# Reshaping an antibody against RNA-free ribonuclease P

The target is RNA-free ribonuclease P from Hyperthermus butylicus: MAEARLQRLLRVYVLDTSALTDTRLRSLLGSGSLDEAVRRFAELIASVRIAYGVEVYMPPTVYEEARRFLLSNGVTVQSFEALAAWITIKPPTRHEIRIPASIVRDYVEEVRARLARGLRVAEEHVRRAFEAGGLYAAETASREARREKLGAIIRGLRERYREATRHGMLDSVEDLDAVLLALEVRGVLVSNDEGVRRFAEALGVISIDPPKFISVLQGLLRHSKTGGVAREEAHSTS

The starting binder is an antibody Fv: VH: EVQLLESGGGLVQPGGSLRLSCAASGFTFSDYAMSWVRQAPGKGLEWVSAISGSGGYTYYADSVKGRFTISRDNSKNTLYLQMNSLRAEDTAVYYCARGRYDSLEYYFDYWGQGTLVTVSS VL: NFMLTQPHSVSESPGKTVTISCTRSSGSIASNYVQWYQQRPGSSPTTVIYEDDQRPSGVPDRFSGSIDSSSNSASLTISGLKTEDEADYYCQSYDYSNLVVFGGGTKLTVL

Predicted complex (target, then binder):
Amino acid sequence: MAEARLQRLLRVYVLDTSALTDTRLRSLLGSGSLDEAVRRFAELIASVRIAYGVEVYMPPTVYEEARRFLLSNGVTVQSFEALAAWITIKPPTRHEIRIPASIVRDYVEEVRARLARGLRVAEEHVRRAFEAGGLYAAETASREARREKLGAIIRGLRERYREATRHGMLDSVEDLDAVLLALEVRGVLVSNDEGVRRFAEALGVISIDPPKFISVLQGLLRHSKTGGVAREEAHSTS
Amino acid sequence: EVQLLESGGGLVQPGGSLRLSCAASGFTFSDYAMSWVRQAPGKGLEWVSAISGSGGYTYYADSVKGRFTISRDNSKNTLYLQMNSLRAEDTAVYYCARGRYDSLEYYFDYWGQGTLVTVSS
Amino acid sequence: NFMLTQPHSVSESPGKTVTISCTRSSGSIASNYVQWYQQRPGSSPTTVIYEDDQRPSGVPDRFSGSIDSSSNSASLTISGLKTEDEADYYCQSYDYSNLVVFGGGTKLTVL
């Protein structure tokens, strides 16, 4: 039934690391600290799980990455464990998941195109370094000025190379695991990573960004509460 | 002792031309980058142009690019500034300044006494 | 292109200490060395600090220079002020697109 399929899509979610490390998490949950934001996120997930049976999944690789990040950034173990209690940690069953050959072929072609663009970026920066070196070898630039100029060229190369080759592309096994898990459980992938979302959508996996995820869950709870007489306040309005 | 002596300043009409000279002595001229720096009456210092010790590289402030030409004659120990298409805002005292021999930066260790250029109708 | 911004004037009594700031508008103050020049009335500029904090021979040790990356600025500090220190002071730096930039200058008055 089409309605039953839509109900499933609203009830199962898979998080990648970006869903927990998004810098907007504090403002989206109306929190003054990351620790408070994590606690409010845990409450939100718990509430929709209890009220509507919404399931939230995460691969073990994503779980460990998110744990390290959050604990390193001032989140208490207690707050993190409160969140983790409502998330199902499950590895994808990689041996049983099938990916169409055309998707793999398209991915390989994209990688080759991006490597070619990266080579052009590198050649451009070699030319810039050669010109800068010629100027300073012939004239009065200090050793420190030469070092700083070289540093600026290298930083530009690294940034433009990353932009040309990695930005907007699936390039980690942790992110792949999140996509595979979403495919396996027929869940909605929650990610702010453009490349992860594009790859997931090519496989027929629906994806949303973390702000939309939070908005959807808050909307579900608002529907549950609109029958009430009094609001406790817009539940910590933003 | 290092000495830098500017000459060639004077009164000129807008659109006119003028050539400044800076006679250098007391050091091996060709080893040093040289600059022109100007100061409008009652105003601050403004860098104008620089030239490498060999004369192979020249640099210009945007305000003078295309109108001024820096040059040097190492056989005569003389720095030059050819100023064309002069404007009222070019009115200034023009200083000749020496770049430091062992520095790869434009640090001016000796300055001339300056020569006044006045551009007015 | 960048600018170097200095206060228009500062004043202080003989024997006291004064600090003149020089703030860079874009790019890091630490990327390129800062020089400081003194110009007494009717005279050509002379160097009092080069390469951020170095004094040329003959410049008293009461002149010192420093940089501060957090405020993106350089400072000239003159301790034990003397009436002969009354002058205009210019900071100067460079970048690779615009070569040499001077600050607007600071008039130091010793009262």

The site is largely helical and rich in charge, mixing acids such as D106 and E110 with arginines such as R117, R120 and R198. Target residues carry no prefix, while H: and L: mark the binder's heavy and light chains, each numbered sequentially.

All structures and binding outcomes here are computed predictions, not laboratory measurements. Each round edits the working design, the best so far.

## Round 1: H:Y57R and L:Y33T

The starting antibody has no reliable placement on the target, so its contacts are unknown. What happens when a CDR-H2 tyrosine becomes arginine and a CDR-L1 tyrosine becomes threonine?

Prediction: The variant ranks as poorly as the start and finds no settled position. Both tyrosines stay.

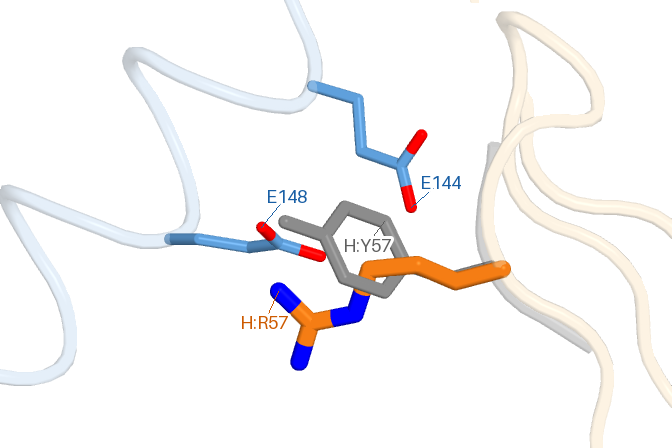
H:Y57R near E144 and E148, with the old binder overlaid on the new pose, the old side chain gray, the new one orange and target residues blue. The close-ups each come from a single predicted structure, whose polar contacts are dashed; a bond that most other predictions lack is treated as absent in the text.

## Round 2: L:S28D

Does it help to replace a CDR-L1 serine with negatively charged aspartate?

Prediction: The ranking is no better and the placement remains uncertain, so the serine is retained.

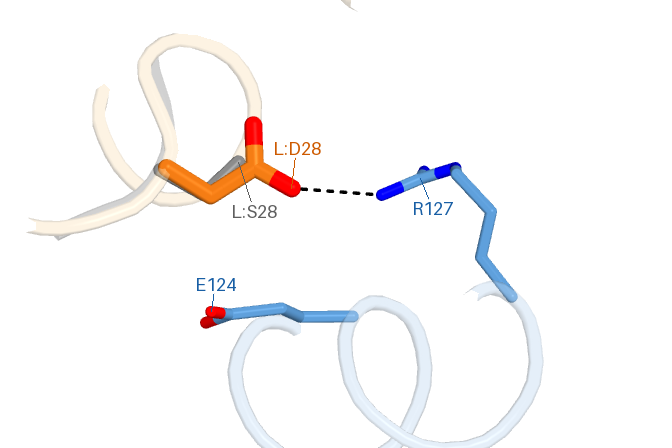
L:S28D near E124 and R127, with the old binder overlaid on the new pose.

## Round 3: L:S31D and L:Y96W

What about an aspartate further along CDR-L1, together with a larger aromatic ring in CDR-L3?

Prediction: This pair comes out level with the start, again without a dependable pose. Neither replacement is kept.

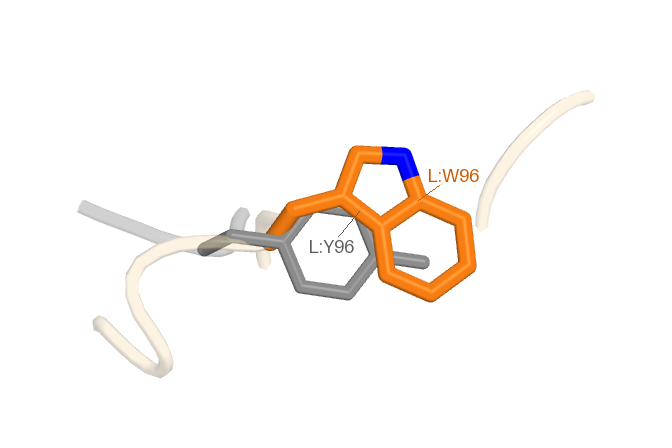
L:Y96W, with the old binder overlaid on the new pose and no target residue near enough to draw.

## Round 4: H:S52K and L:N98E

How does the antibody fare with a positive charge added to CDR-H2 and a negative one to CDR-L3?

Prediction: It ranks just as poorly, with no trustworthy contacts to interpret. The start remains the working design.

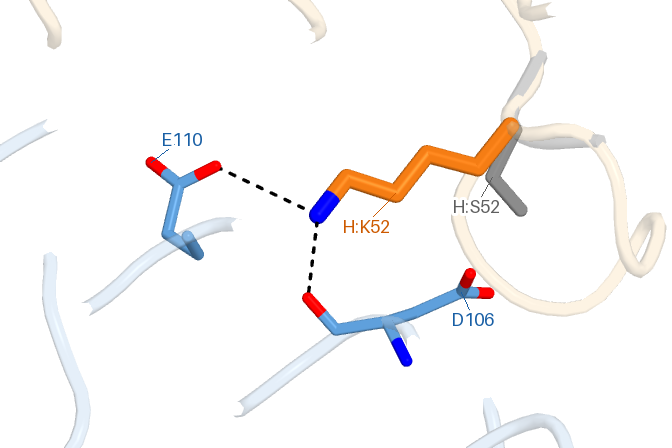
H:S52K near D106 and E110, with the old binder overlaid on the new pose.

## Round 5: H:Y57F and L:S31D

What if H:Y57 loses its hydroxyl but keeps its ring, while L:S31 again becomes aspartate?

Prediction: The pair ranks better and enters the working design. The pose is still too uncertain for contacts to explain why. L:S31D brings no gain alongside L:Y96W, which hints that the phenylalanine matters, but neither replacement is tested alone.

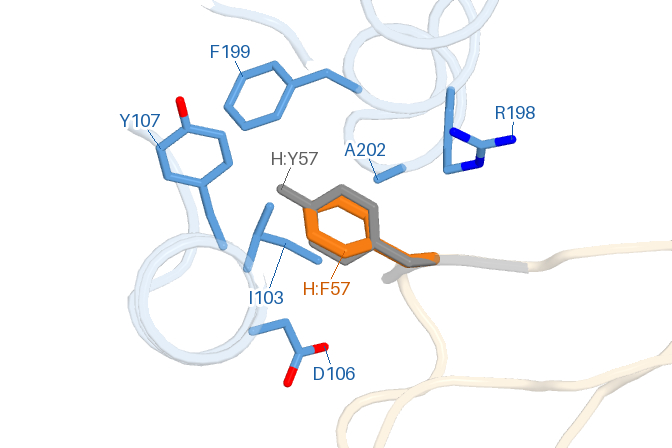
H:Y57F among I103, D106, Y107, R198, F199 and A202, with the old binder overlaid on the new pose.

## Round 6: H:F57K and L:Y33D

Neither of these aromatic residues has established contacts. What comes of exchanging both for charged ones?

Prediction: The variant comes out behind and is dropped. Losing a flat packing surface may be the cause, though the unsettled pose cannot confirm it.

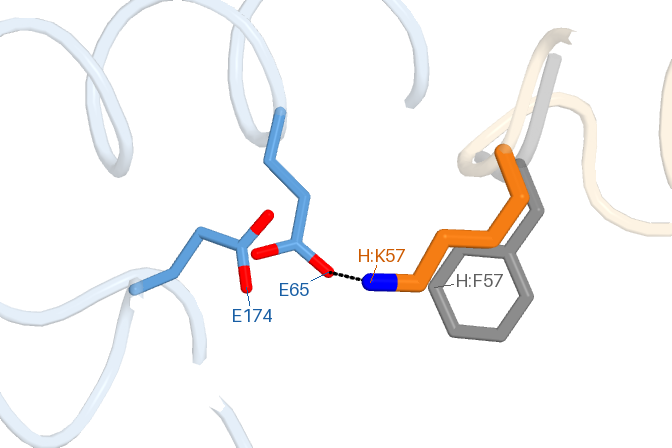
H:F57K near E65 and E174, with the old binder overlaid on the new pose.

## Round 7: H:F57Y and L:S28D

With contacts still undefined, what is the effect of restoring the hydroxyl to H:F57 and adding an acid to CDR-L1?

Prediction: It ranks worse, so the working design stands. No clear pose emerges. The result fits a preference for phenylalanine over tyrosine, although L:S28D could contribute.

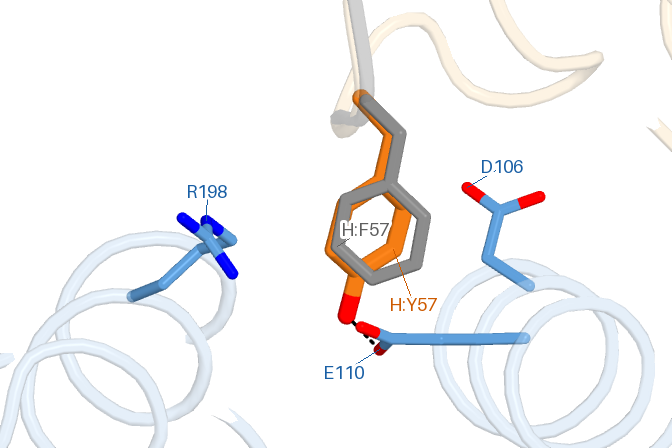
H:F57Y near D106, E110 and R198, with the old binder overlaid on the new pose.

## Round 8: H:S52K and H:L104R

Neither the CDR-H2 serine nor the CDR-H3 leucine has a known partner. What happens when both become long, positive residues?

Prediction: The modelled interaction gets much stronger, a defined pose appears, and both replacements are kept. H:K52 lies against D106 and forms a salt bridge with E110, while H:R104 only grazes A113.

Matching lysine to this acidic patch is a plausible reason. Yet H:S52K brings no gain in round 4, so H:R104, the round 5 replacements or the absence of L:N98E may also matter.

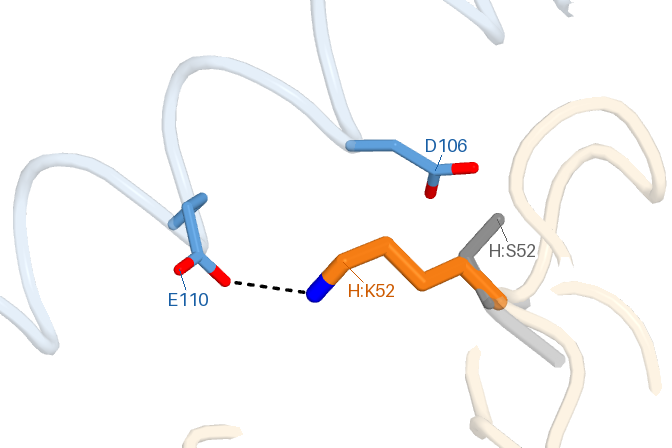
H:S52K beside D106 and E110.

## Round 9: H:T58K, H:D102G and L:N98D

H:T58 in CDR-H2 brushes R198, and H:D102 in CDR-H3 brushes R112. In CDR-L3, L:N98 hydrogen-bonds to E110 and R117. What does changing the charge at all three do?

Prediction: The ranking hardly moves, and none is kept. H:K58 still just reaches R198, and H:G102 skims E109 and R112. L:D98 forms a salt bridge with R198 but sits near the like-charged E110.

Elsewhere, H:R104 pairs with E110 but approaches positive R114, and light-chain backbone hydrogen bonds to R114 and R120 disappear. Gains and losses may cancel.

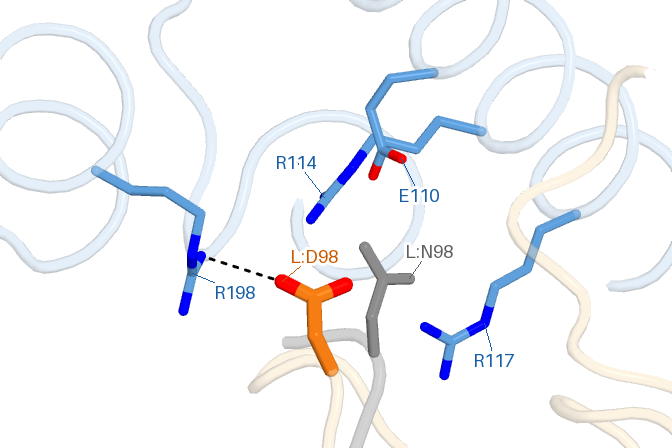
L:N98D with E110, R114, R117 and R198.

## Round 10: H:T58K, H:E105D and L:D53N

H:T58 lightly touches R198, H:E105 in CDR-H3 forms a salt bridge with R117, and L:D53 in CDR-L2 has no consistent partner. How do a lysine, a shorter acid and a neutral amide compare?

Prediction: They come out ahead, and all join the working design. H:K58 makes a backbone hydrogen bond to R198. H:D105 gives up the salt bridge and scarcely reaches R117, while L:N53 makes no lasting contact.

The new bond may help, but H:T58K does not produce it in round 9, so the credit belongs to the combination.

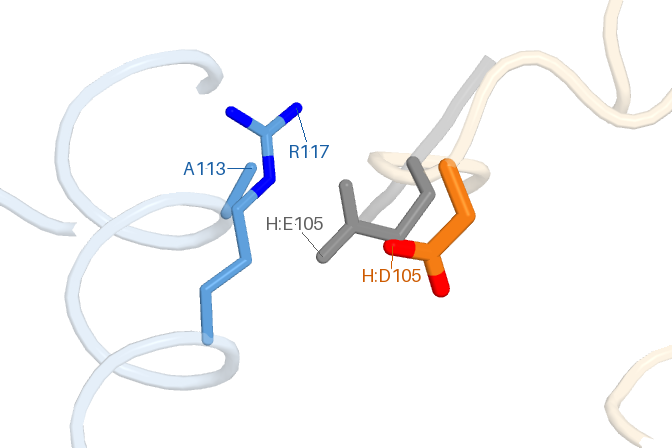
H:E105D beside A113 and R117.

## Round 11: H:S103V

H:S103 in CDR-H3 has no regular contact with the target. Does a hydrophobic valine make a difference?

Prediction: The variant ranks about the same and is set aside. H:V103 grazes R112, A113 and A116, probably burying too little to matter. L:S28 gains a hydrogen bond to R128, but H:S54 loses its packing against I103, and like charges meet: H:D105 with E110, and L:R24 with R160.

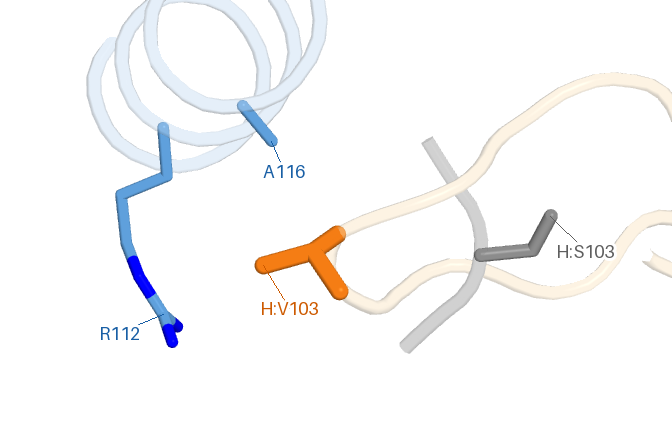
H:S103V near R112 and A116, with the old binder overlaid on the new pose.

## Round 12: H:G99H and L:G27K

H:G99 in CDR-H3 makes no stable contact, and L:G27 in CDR-L1 just reaches R160. What if both glycines acquire side chains?

Prediction: It is roughly a tie, so the glycines stay. H:H99 finds no partner, while L:K27 rests against R160 and forms a salt bridge with E163.

H:K52 also pairs with E109 and H:D102 with R112, and H:Y101 hydrogen-bonds to R105. However, L:A30 and L:D52 lose their bonds to R120, and L:D31 its bridge to R160. The interface seems to trade one grip for another.

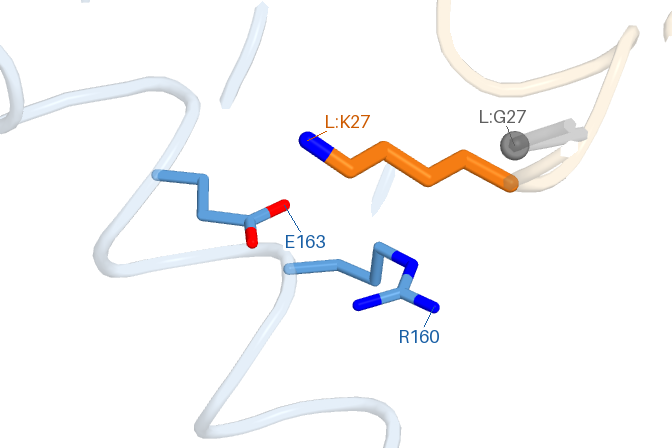
L:G27K beside R160 and E163.

## Round 13: L:S28D

L:S28 now lies at the edge of contact with R128 and R160. How does aspartate fare in this setting?

Prediction: The modelled interaction is essentially unchanged, and the serine remains. L:D28 forms a salt bridge with R128 but lies near E124, while H:D105 approaches E110. Repulsion between acids may offset that bridge and new contacts between H:S103 and E109.

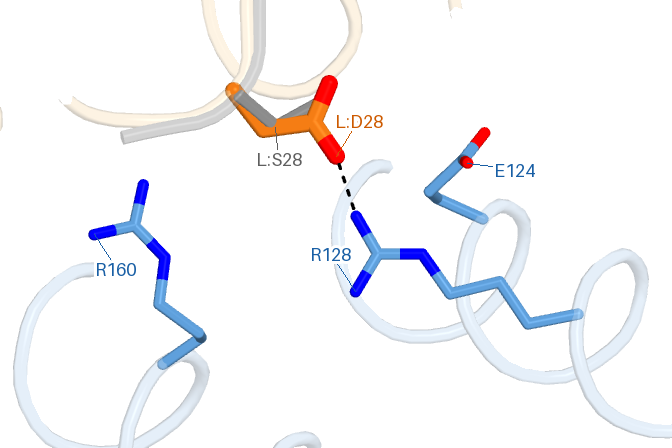
L:S28D with E124, R128 and R160.

## Round 14: L:G27K

L:G27 makes only glancing contact with R160. What does lysine do here without H:G99H?

Prediction: It comes out about level and is not adopted. L:K27 again lies against R160 and pairs with E163. H:Y101 gains contacts with E110 and A113, while H:S54 loses I103. The salt bridge may add little because pairing charges costs them favorable contact with water.

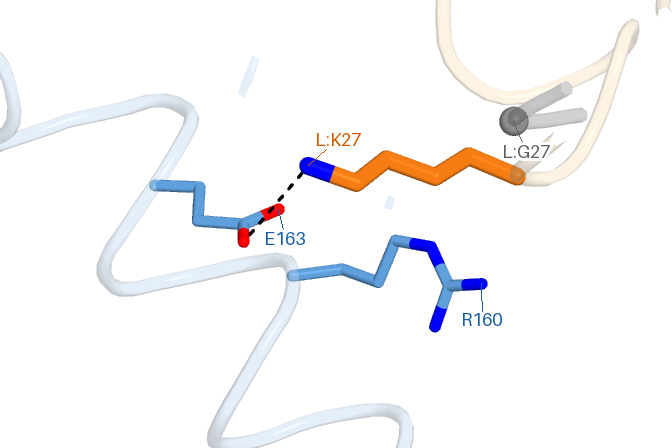
L:G27K, made alone, beside R160 and E163.

## The resulting design

The best design comes from round 10: VH: EVQLLESGGGLVQPGGSLRLSCAASGFTFSDYAMSWVRQAPGKGLEWVSAIKGSGGFKYYADSVKGRFTISRDNSKNTLYLQMNSLRAEDTAVYYCARGRYDSRDYYFDYWGQGTLVTVSS VL: NFMLTQPHSVSESPGKTVTISCTRSSGSIADNYVQWYQQRPGSSPTTVIYEDNQRPSGVPDRFSGSIDSSSNSASLTISGLKTEDEADYYCQSYDYSNLVVFGGGTKLTVL

It carries H:S52K, H:Y57F, H:T58K, H:L104R, H:E105D, L:S31D and L:D53N. It ranks far better than the start, and its interface is predicted with moderate confidence.

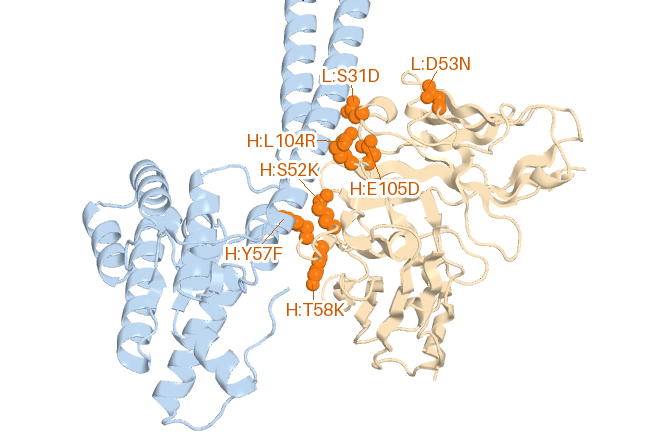
The final complex, with the target pale blue, the binder pale orange and side chains that differ from the start as orange spheres.

## What this target wants from a binder

In CDR-H2, the predictions favor a positive charge near a hydrophobic ring. H:K52 pairs with E110, H:S54 hydrogen-bonds to D106, and H:F57 nestles among I103, D106, R198, F199 and A202. H:K58 and H:Y59 engage R198, and framework H:K65 pairs with E194. Every gain comes from combined replacements, so individual roles are inferred. That of H:R104 is especially unclear, since it ends up near positive R112.

In the light chain, the favored design meets arginines with acids and aromatic rings. L:D31 pairs with R160 and L:D52 with R120, while L:Y33 and L:Y94 lie against R120 and R117. L:Y96 covers E163, A164 and H167, and neutral L:N98 bonds to both E110 and R117.

The predictions argue against giving up H:F57, as variants with lysine or tyrosine there rank worse, though each carries a second replacement. They also offer little reward for adding acids beside mixed charges, as with L:S28D and L:N98D, where a new salt bridge arrives with a likely repulsion.